Researcher: The target is a YCII-related domain-containing protein from an unclassified Sphingomonas: MRNYFCKYIPPRPDFMDTLTAEEAGLLMDQRAWQSDLFSRNVIVACGPVLDPTGSYGMAIYSIPESHDIAAITVLDPMVQAKIGHYEHFPLLELTACSGSHAAI

The starting binder is a nanobody, numbered sequentially along its chain: QVQLVESGGGLVQPGGSLRLSCVDSRSILSTRDSNWYRQAPGKERELVAALSDKGRTGYADSVKGRFTISRDNAKNTVYLQMRDLKPEDTAVYYCNLINLEKNGDSPWGQGTQVTVSS

Co-folded model of the target and the binder:
């Protein structure tokens, strides 16, 4: 298993404040897609990050070493719609407590 | 062992079309993510298209709008329909089936050559 820290970078800094109806629908689809991956232990934690220099979505993936993280994140409905993009960072180590309260 | 056989490549002129096929002898398509990759000489293998076990699709920006991934579970086959082919699409194309939840034997096959030249 290999762990990745992945950032979904929205297309603009005020994205959540300026959503179109299409973008709001895509966010709901993104949540459904992530929820499926979470239920399968592919995503082990996820959530929005409030960062004054630019907020983003984060997710921690746990996948087999032979797998390509880009082949997973390309399926994000936002990416399919050309709205925002991903950055992927391998984690050198992942430490988490028992009973983590990560939820989508 | 996974046995994936790619076919449908060939020589085509710019603007032409090809449909690649990938046949899976284990009949496991409905429980796997399906991917197409390509490798041009001197370059690393790159993702072209992805199809999740639940039917979501994704494409590399360089092929979006021109290529379509699909599957036929009854025929144990994944397809890559390529349209408006360009010289930069010249590569060996490989399919791959992935179980997201566990390591598995996913060897790369011989692939199928696509050559786009005028």
């Amino acid at each position: 298993m290999r762990n990745y820290f992945c950032k979904y970078i929205p297309p603009r800094p005020d994205f959540m404040d300026t959503l179109t109806a299409e973008e709001a629908g895509l966010l709901m689809d993104q949540r459904a897609w992530q929820s499926d991956l979470f239920s399968r232990n592919v995503i082990v934690a996820c959530g929005p990050v409030l960062d004054p220099t630019g907020s983003y979505g984060m997710a921690i993936y746990s996948i087999p070493e032979s797998h390509d993280i880009a082949a997973i994140t390309v399926l994000d409905p936002m990416v399919q719609a050309k709205i925002g993009h991903y950055e992927h960072f391998p984690l050198l180590e992942l430490t988490a407590c028992s009973g983590s309260h990560a939820a989508i | 062992q996974v046995q994936l056989v790619e076919s449908g490549g060939g020589l085509v002129q710019p603007g032409g079309s090809l449909r690649l096929s990938c046949v899976d002898s284990r009949s496991i398509l409905s429980t796997r993510d399906s991917n197409w990759y390509r490798q041009a000489p001197g370059k690393e293998r790159e993702l072209v298209a992805a199809l999740s076990d639940k039917g979501r699709t994704g494409y590399a920006d360089s092929v979006k709008g021109r290529f379509t991934i699909s599957r036929d579970n009854a025929k144990n086959t994944v397809y890559l329909q390529m349209r408006d082919l360009k010289p930069e699409d010249t590569a060996v194309y490989y399919c791959n089936l992935i179980n997201l939840e566990k390591n598995g034997d996913s060897p790369w096959g011989q692939g199928t050559q696509v050559t786009v030249s005028s």

Where does it sit?

Modeller: Against target helices carrying Asp29, Trp33, Asp36, Arg40 and the largely hydrophobic stretch from Ala70 to Gln80, and beside the loop from Pro64 to Asp68. All structures and binding outcomes here are predictions, with no affinity measurements behind them.

Researcher: What do Asp53Ala and Tyr59Ile in the binder's CDR2 do, with Lys102Arg in CDR3?

Modeller: Asp53 forms a salt bridge with target Arg40, while Tyr59 and Lys102 graze Val74 and Pro64, respectively. The variant ranks far lower, with no reliable placement. Losing the bridge may contribute.

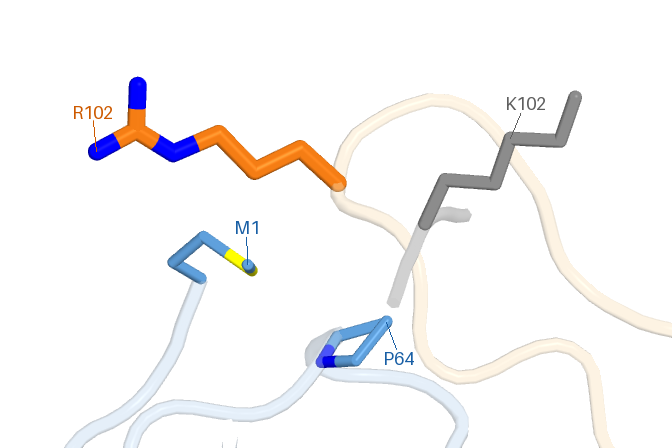
Lys102Arg overlaid on the earlier pose near target Met1 and Pro64, with the old side chain gray, the new orange and the target blue. In every panel, a dashed line is a polar contact in that particular model; the text counts only contacts that most of the models share.

Researcher: And Leu51Phe, Ser52Ala and Leu100Phe?

Modeller: Leu51 and Ser52 brush target Leu75; Leu100, in CDR3, rests against Val42 and Ile72. The modelled interface deteriorates sharply, leaving the pose uncertain. The added rings may be too bulky.

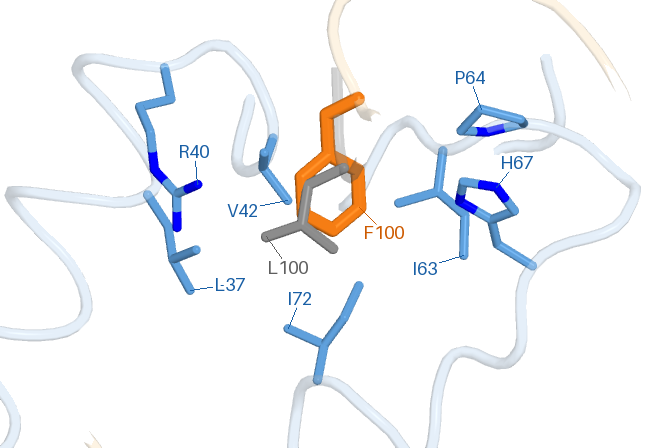
Leu100Phe with target Val42, His67 and Ile72.

Researcher: Suppose Leu100Phe comes with Arg56Glu.

Modeller: Besides Leu100, this replaces a CDR2 arginine that pairs with target Asp29 and lies against Trp33. It is predicted to bind worse. Glu56 only skims Trp33 and Leu75, Phe100 hardly reaches Pro64, and binder Glu101 loses its bridge to Arg40. Both charge pairing and hydrophobic fit seem to suffer.

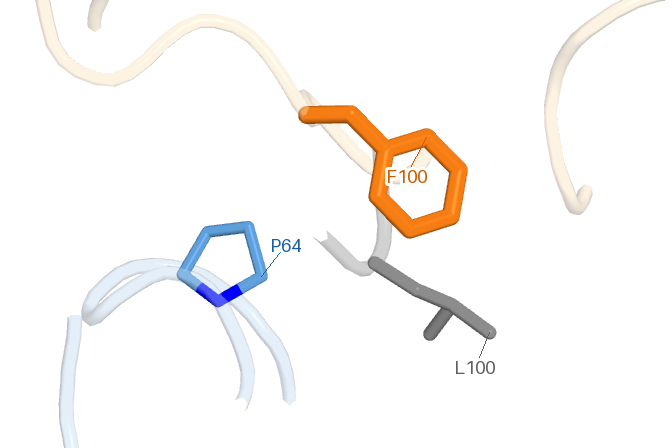
Leu100Phe near target Pro64, with the old binder overlaid on the new pose.

Researcher: What about Asn103Glu?

Modeller: Asn103, in CDR3, touches target Pro64. The modelled interaction gets stronger, making this the best design so far. Glu103 keeps that contact and hydrogen-bonds to the Glu65 backbone, although binder Glu101 loses packing against Arg40. The longer side chain probably reaches the backbone more easily.

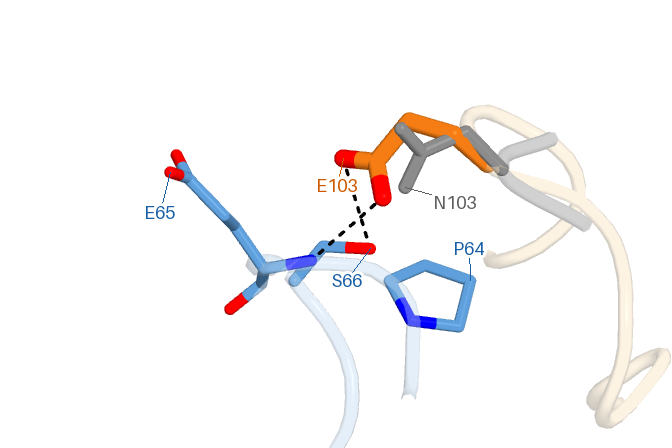
Asn103Glu with target Pro64, Glu65 and Ser66.

Researcher: With Glu103 kept, how does Ser52Arg fare?

Modeller: Ser52 lies at the edge of target Leu75. The substitution is predicted to be very damaging, and no dependable pose emerges. A long cation may fit poorly between Leu75 and Arg40.

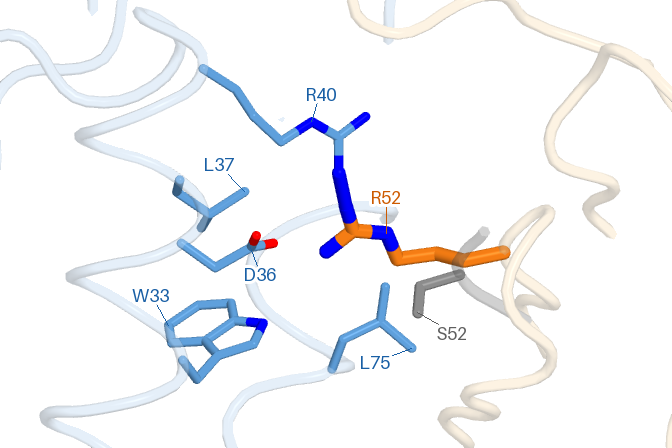
Ser52Arg with target Trp33, Arg40 and Leu75.

Researcher: Asp53Tyr together with Arg56Ile?

Modeller: The original residues bridge to target Arg40 and Asp29, respectively. This ranks much lower. Tyr53 hydrogen-bonds to Asp36 and leans on Arg40, and Ile56 meets Leu75, but apparently these cannot replace the salt bridges. Framework hydrogen bonds from Tyr37 to target Asp68 and from Lys64 to Val79 also disappear.

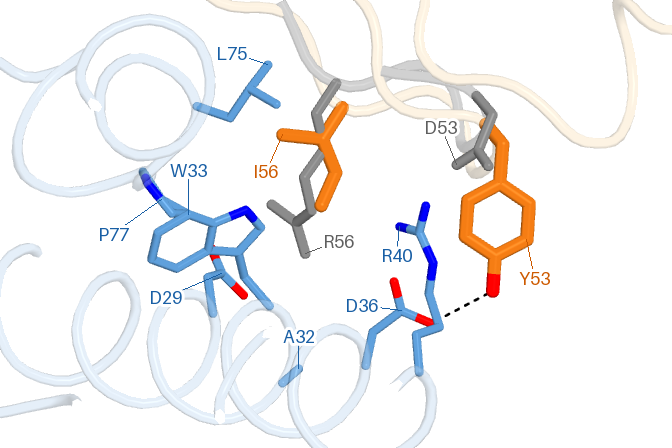
Arg56Ile and Asp53Tyr with target Asp29, Trp33, Asp36 and Arg40.

Researcher: How about Asp53Phe, Gly58Asn and Tyr59Lys?

Modeller: Asp53 pairs with target Arg40, Gly58 skirts Val74, Leu75 and Gln80, and Tyr59's backbone hydrogen-bonds to Gln80. Predicted binding is far worse, with no trustworthy pose. The lost charge and crowding at 58 are both plausible causes.

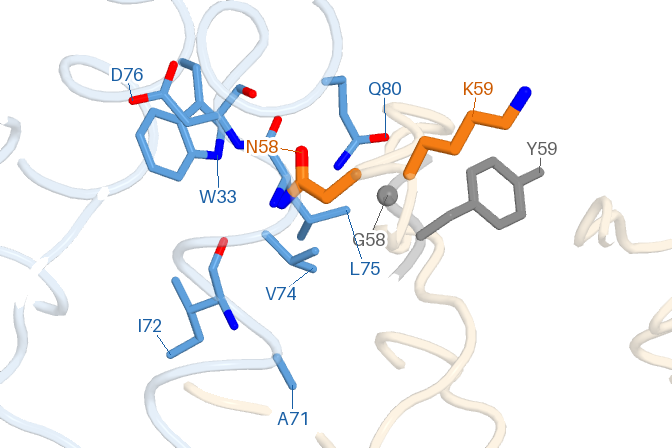
Gly58Asn and Tyr59Lys overlaid on the earlier pose near target Val74, Leu75 and Gln80.

Researcher: And Ala50Val with Leu100Arg?

Modeller: Ala50, in CDR2, contacts target Leu75, and Leu100 contacts Val42 and Ile72. The modelled interaction gets weaker. Val50 adds Ala71 and Val74, but Arg100 trades Ile72 for Leu37 and sits near the target's Arg40, whose bridge to binder Glu101 is lost. Repulsion may outweigh the extra packing.

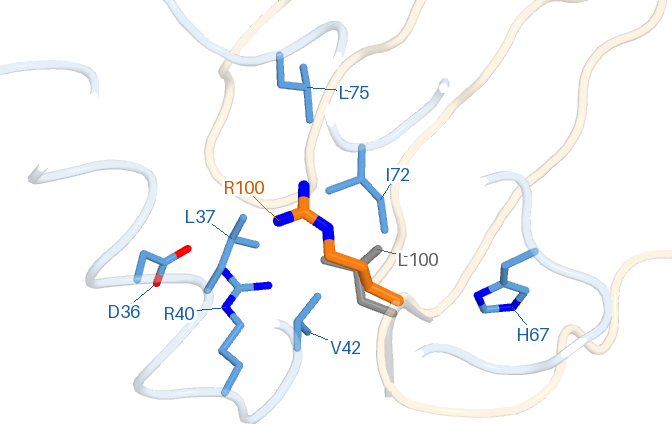
Leu100Arg with target Leu37, Arg40, Val42 and Ile72.

Researcher: What happens with Glu103Arg?

Modeller: Glu103 touches target Pro64 and bonds to the Glu65 backbone. The variant ranks far lower. Arg103 makes only glancing contact with Met1, Pro64 and Ser66, likely because it cannot accept a backbone hydrogen bond as glutamate can.

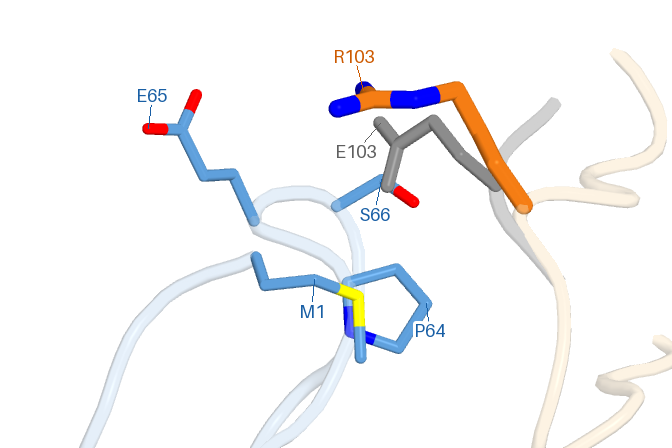
Glu103Arg with target Met1, Pro64, Glu65 and Ser66.

Researcher: Consider Arg56Tyr, Gly58Arg and Leu100Tyr.

Modeller: Arg56 engages target Asp29 and Trp33, Gly58 lies by Val74 and Leu75, and Leu100 meets Val42 and Ile72. The modelled interface deteriorates badly and the placement becomes unreliable. Added bulk or the missing salt bridge could be responsible.

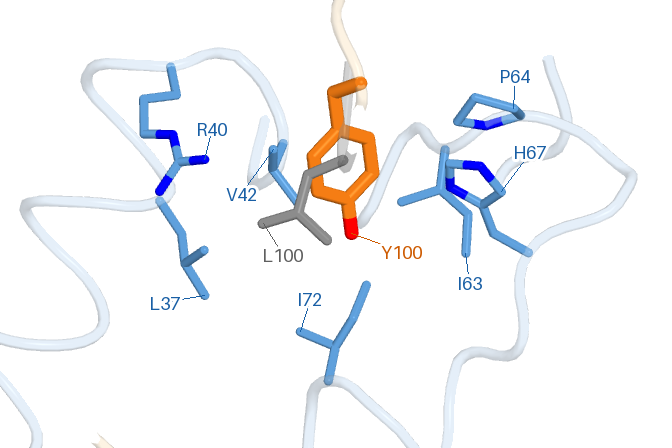
Leu100Tyr overlaid on the earlier pose near target Val42, His67 and Ile72.

Researcher: Ala50Glu plus Lys54Tyr?

Modeller: Ala50 sits against target Leu75, while Lys54 pairs with Asp36, close to the like-charged Arg40. The combination is predicted to be severely damaging, without a credible pose. It removes a salt bridge and puts charge against a hydrophobic surface; either could matter.

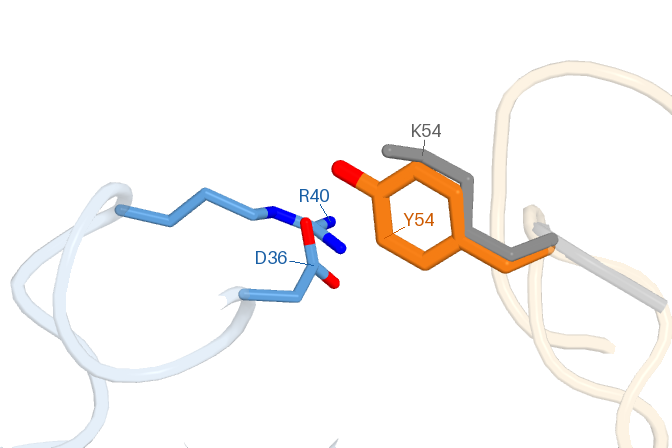
Lys54Tyr overlaid on the earlier pose near target Asp36 and Arg40.

Researcher: What of Tyr59Leu and Ile98Lys?

Modeller: Tyr59's backbone bonds to target Gln80, and Ile98, in CDR3, lies against His67. This is predicted to bind better and becomes the best design so far. Both contacts survive, binder Asp33 gains a hydrogen bond to His67, and binder Glu101 settles against Arg40 again. The gain may come through these neighbours, but neither substitution can be credited alone.

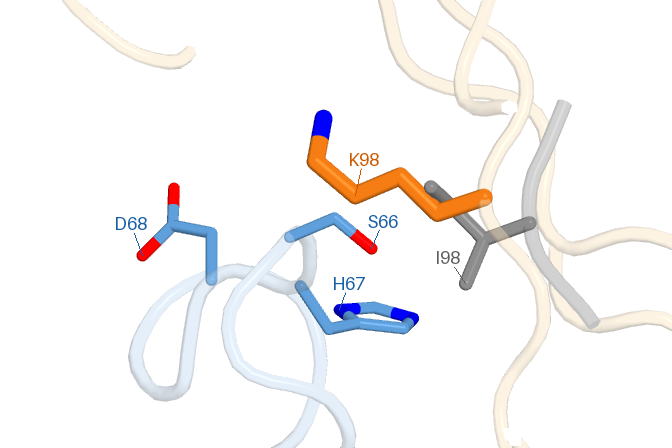
Ile98Lys with target Ser66, His67 and Asp68.

Researcher: Keeping those, what does Gly58Ile do?

Modeller: Gly58 just brushes target Val74, Leu75 and Gln80. Predicted binding is much worse, and the pose is unresolved. There seems to be little room for a side chain against this helix.

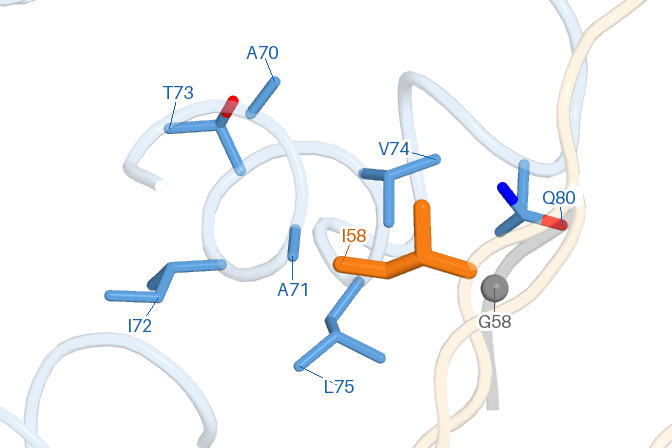
Gly58Ile overlaid on the earlier pose near target Val74, Leu75 and Gln80.

Researcher: And Asn35Val, Leu100Ile and Ser106Asn?

Modeller: Asn35, in CDR1, grazes target His67 and Ala71; Leu100 touches Val42 and Ile72; Ser106, in CDR3, skims Ser66. The modelled interface improves, so these carry forward in the best design so far. Val35 nestles against Ala71, Ile100 adds His67, Asn106 hydrogen-bonds to Ser66, and framework Leu47 reaches Ala70. Closer hydrophobic fit and the new bond may both help.

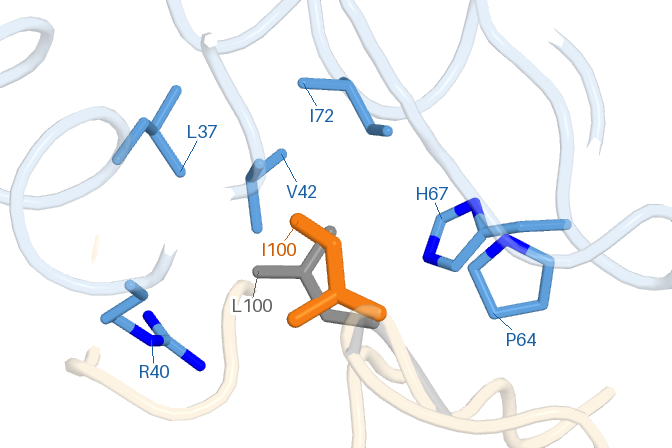
Leu100Ile with target Val42, His67 and Ile72.

Researcher: How do Ala50Tyr and Ile100Asn compare?

Modeller: Ala50 now contacts target Ala71, and Ile100 lies against Val42, His67 and Ile72. The variant ranks far lower and cannot be placed with confidence. Tyrosine may crowd the helix, while asparagine offers less hydrophobic surface.

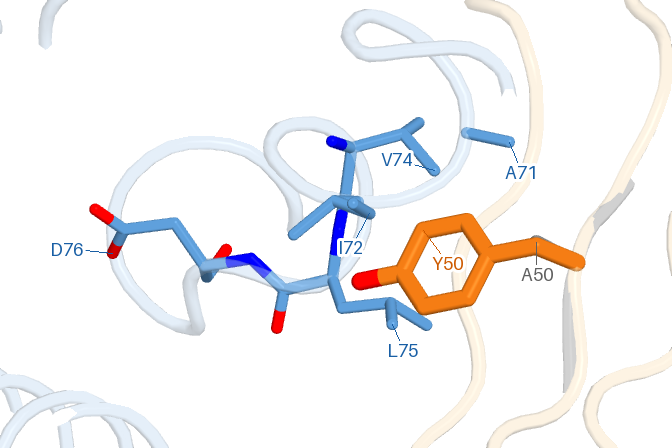
Ala50Tyr overlaid on the earlier pose near target Ala71, Val74 and Leu75.

Researcher: What about Asp33Arg in CDR1?

Modeller: Asp33 touches and hydrogen-bonds to target His67. The modelled interaction gets much weaker. Arg33 lies against Ile72 instead; binder Ile100 loses His67, and binder Lys98 loses a bond to the Ser66 backbone. New bonds form nearby, but the short acid apparently suits the histidine better.

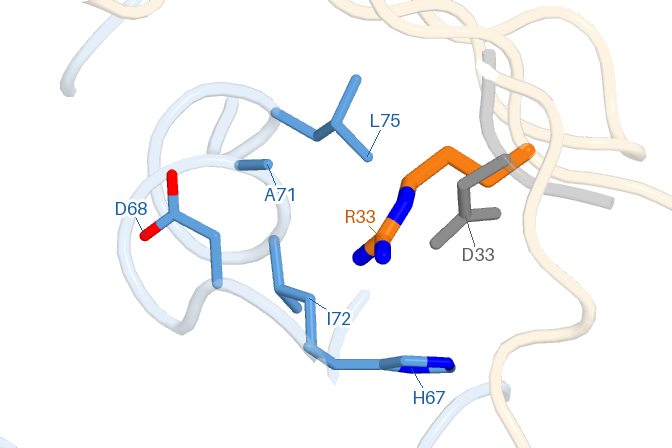
Asp33Arg with target His67, Ala71 and Ile72.

Researcher: And Gly58Pro with Asn99Asp?

Modeller: Gly58 borders target Val74, Leu75 and Gln80, while Asn99, in CDR3, brushes Pro64 and His67. The pair is predicted to be highly damaging, with no convincing pose. Proline may distort the backbone, though the new charge could also contribute.

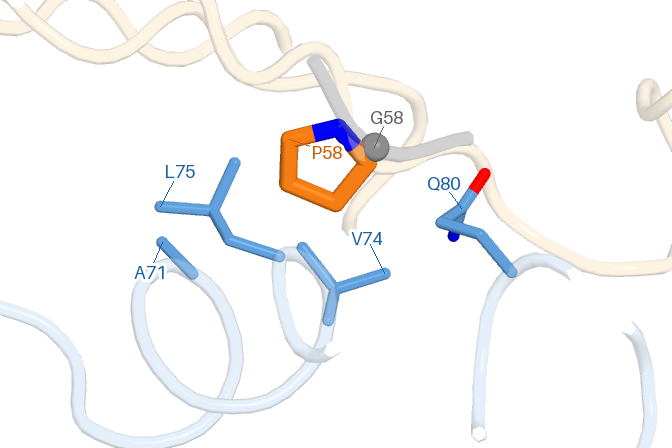
Gly58Pro overlaid on the earlier pose near target Val74, Leu75 and Gln80.

Researcher: Which design is best overall?

Modeller: The one combining Asn35Val, Tyr59Leu, Ile98Lys, Leu100Ile, Asn103Glu and Ser106Asn. It ranks far higher than the start, with a confidently predicted interface: QVQLVESGGGLVQPGGSLRLSCVDSRSILSTRDSVWYRQAPGKERELVAALSDKGRTGLADSVKGRFTISRDNAKNTVYLQMRDLKPEDTAVYYCNLKNIEKEGDNPWGQGTQVTVSS

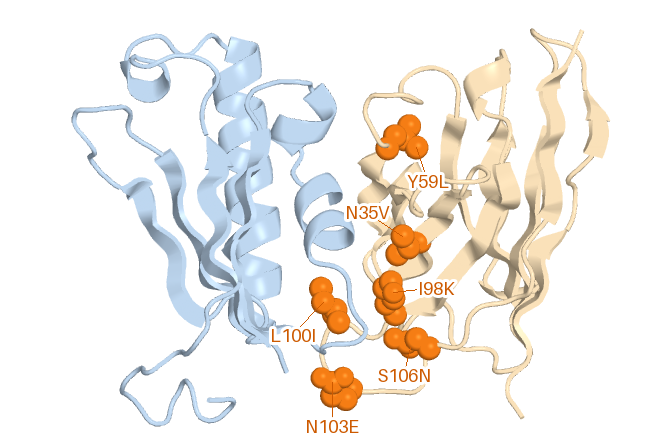
The final complex, with the target pale blue, the binder pale orange and the substituted side chains as orange spheres.

Researcher: So what does this target want from a binder?

Modeller: The predictions favor compact hydrophobic residues at binder positions 35, 47, 50 and 100, covering target Val42 and the Ala70 to Val74 stretch. They favor complementary charges beside that patch: Asp53 and Glu101 for target Arg40, and Arg56 for Asp29. The target's Pro64 to Asp68 loop suits hydrogen-bonding partners, namely binder Asp33, Tyr37, Lys98, Glu103 and Asn106, while Lys64 and the backbone at 59 hold target Val79 and Gln80.

Single substitutions argue against arginine at binder positions 33, 52 and 103, and isoleucine in place of Gly58. Less certainly, since the evidence comes from combinations, the predictions disfavor other replacements for Gly58, aromatic or polar residues at 50 and 100, and giving up the salt bridges at 53 and 56.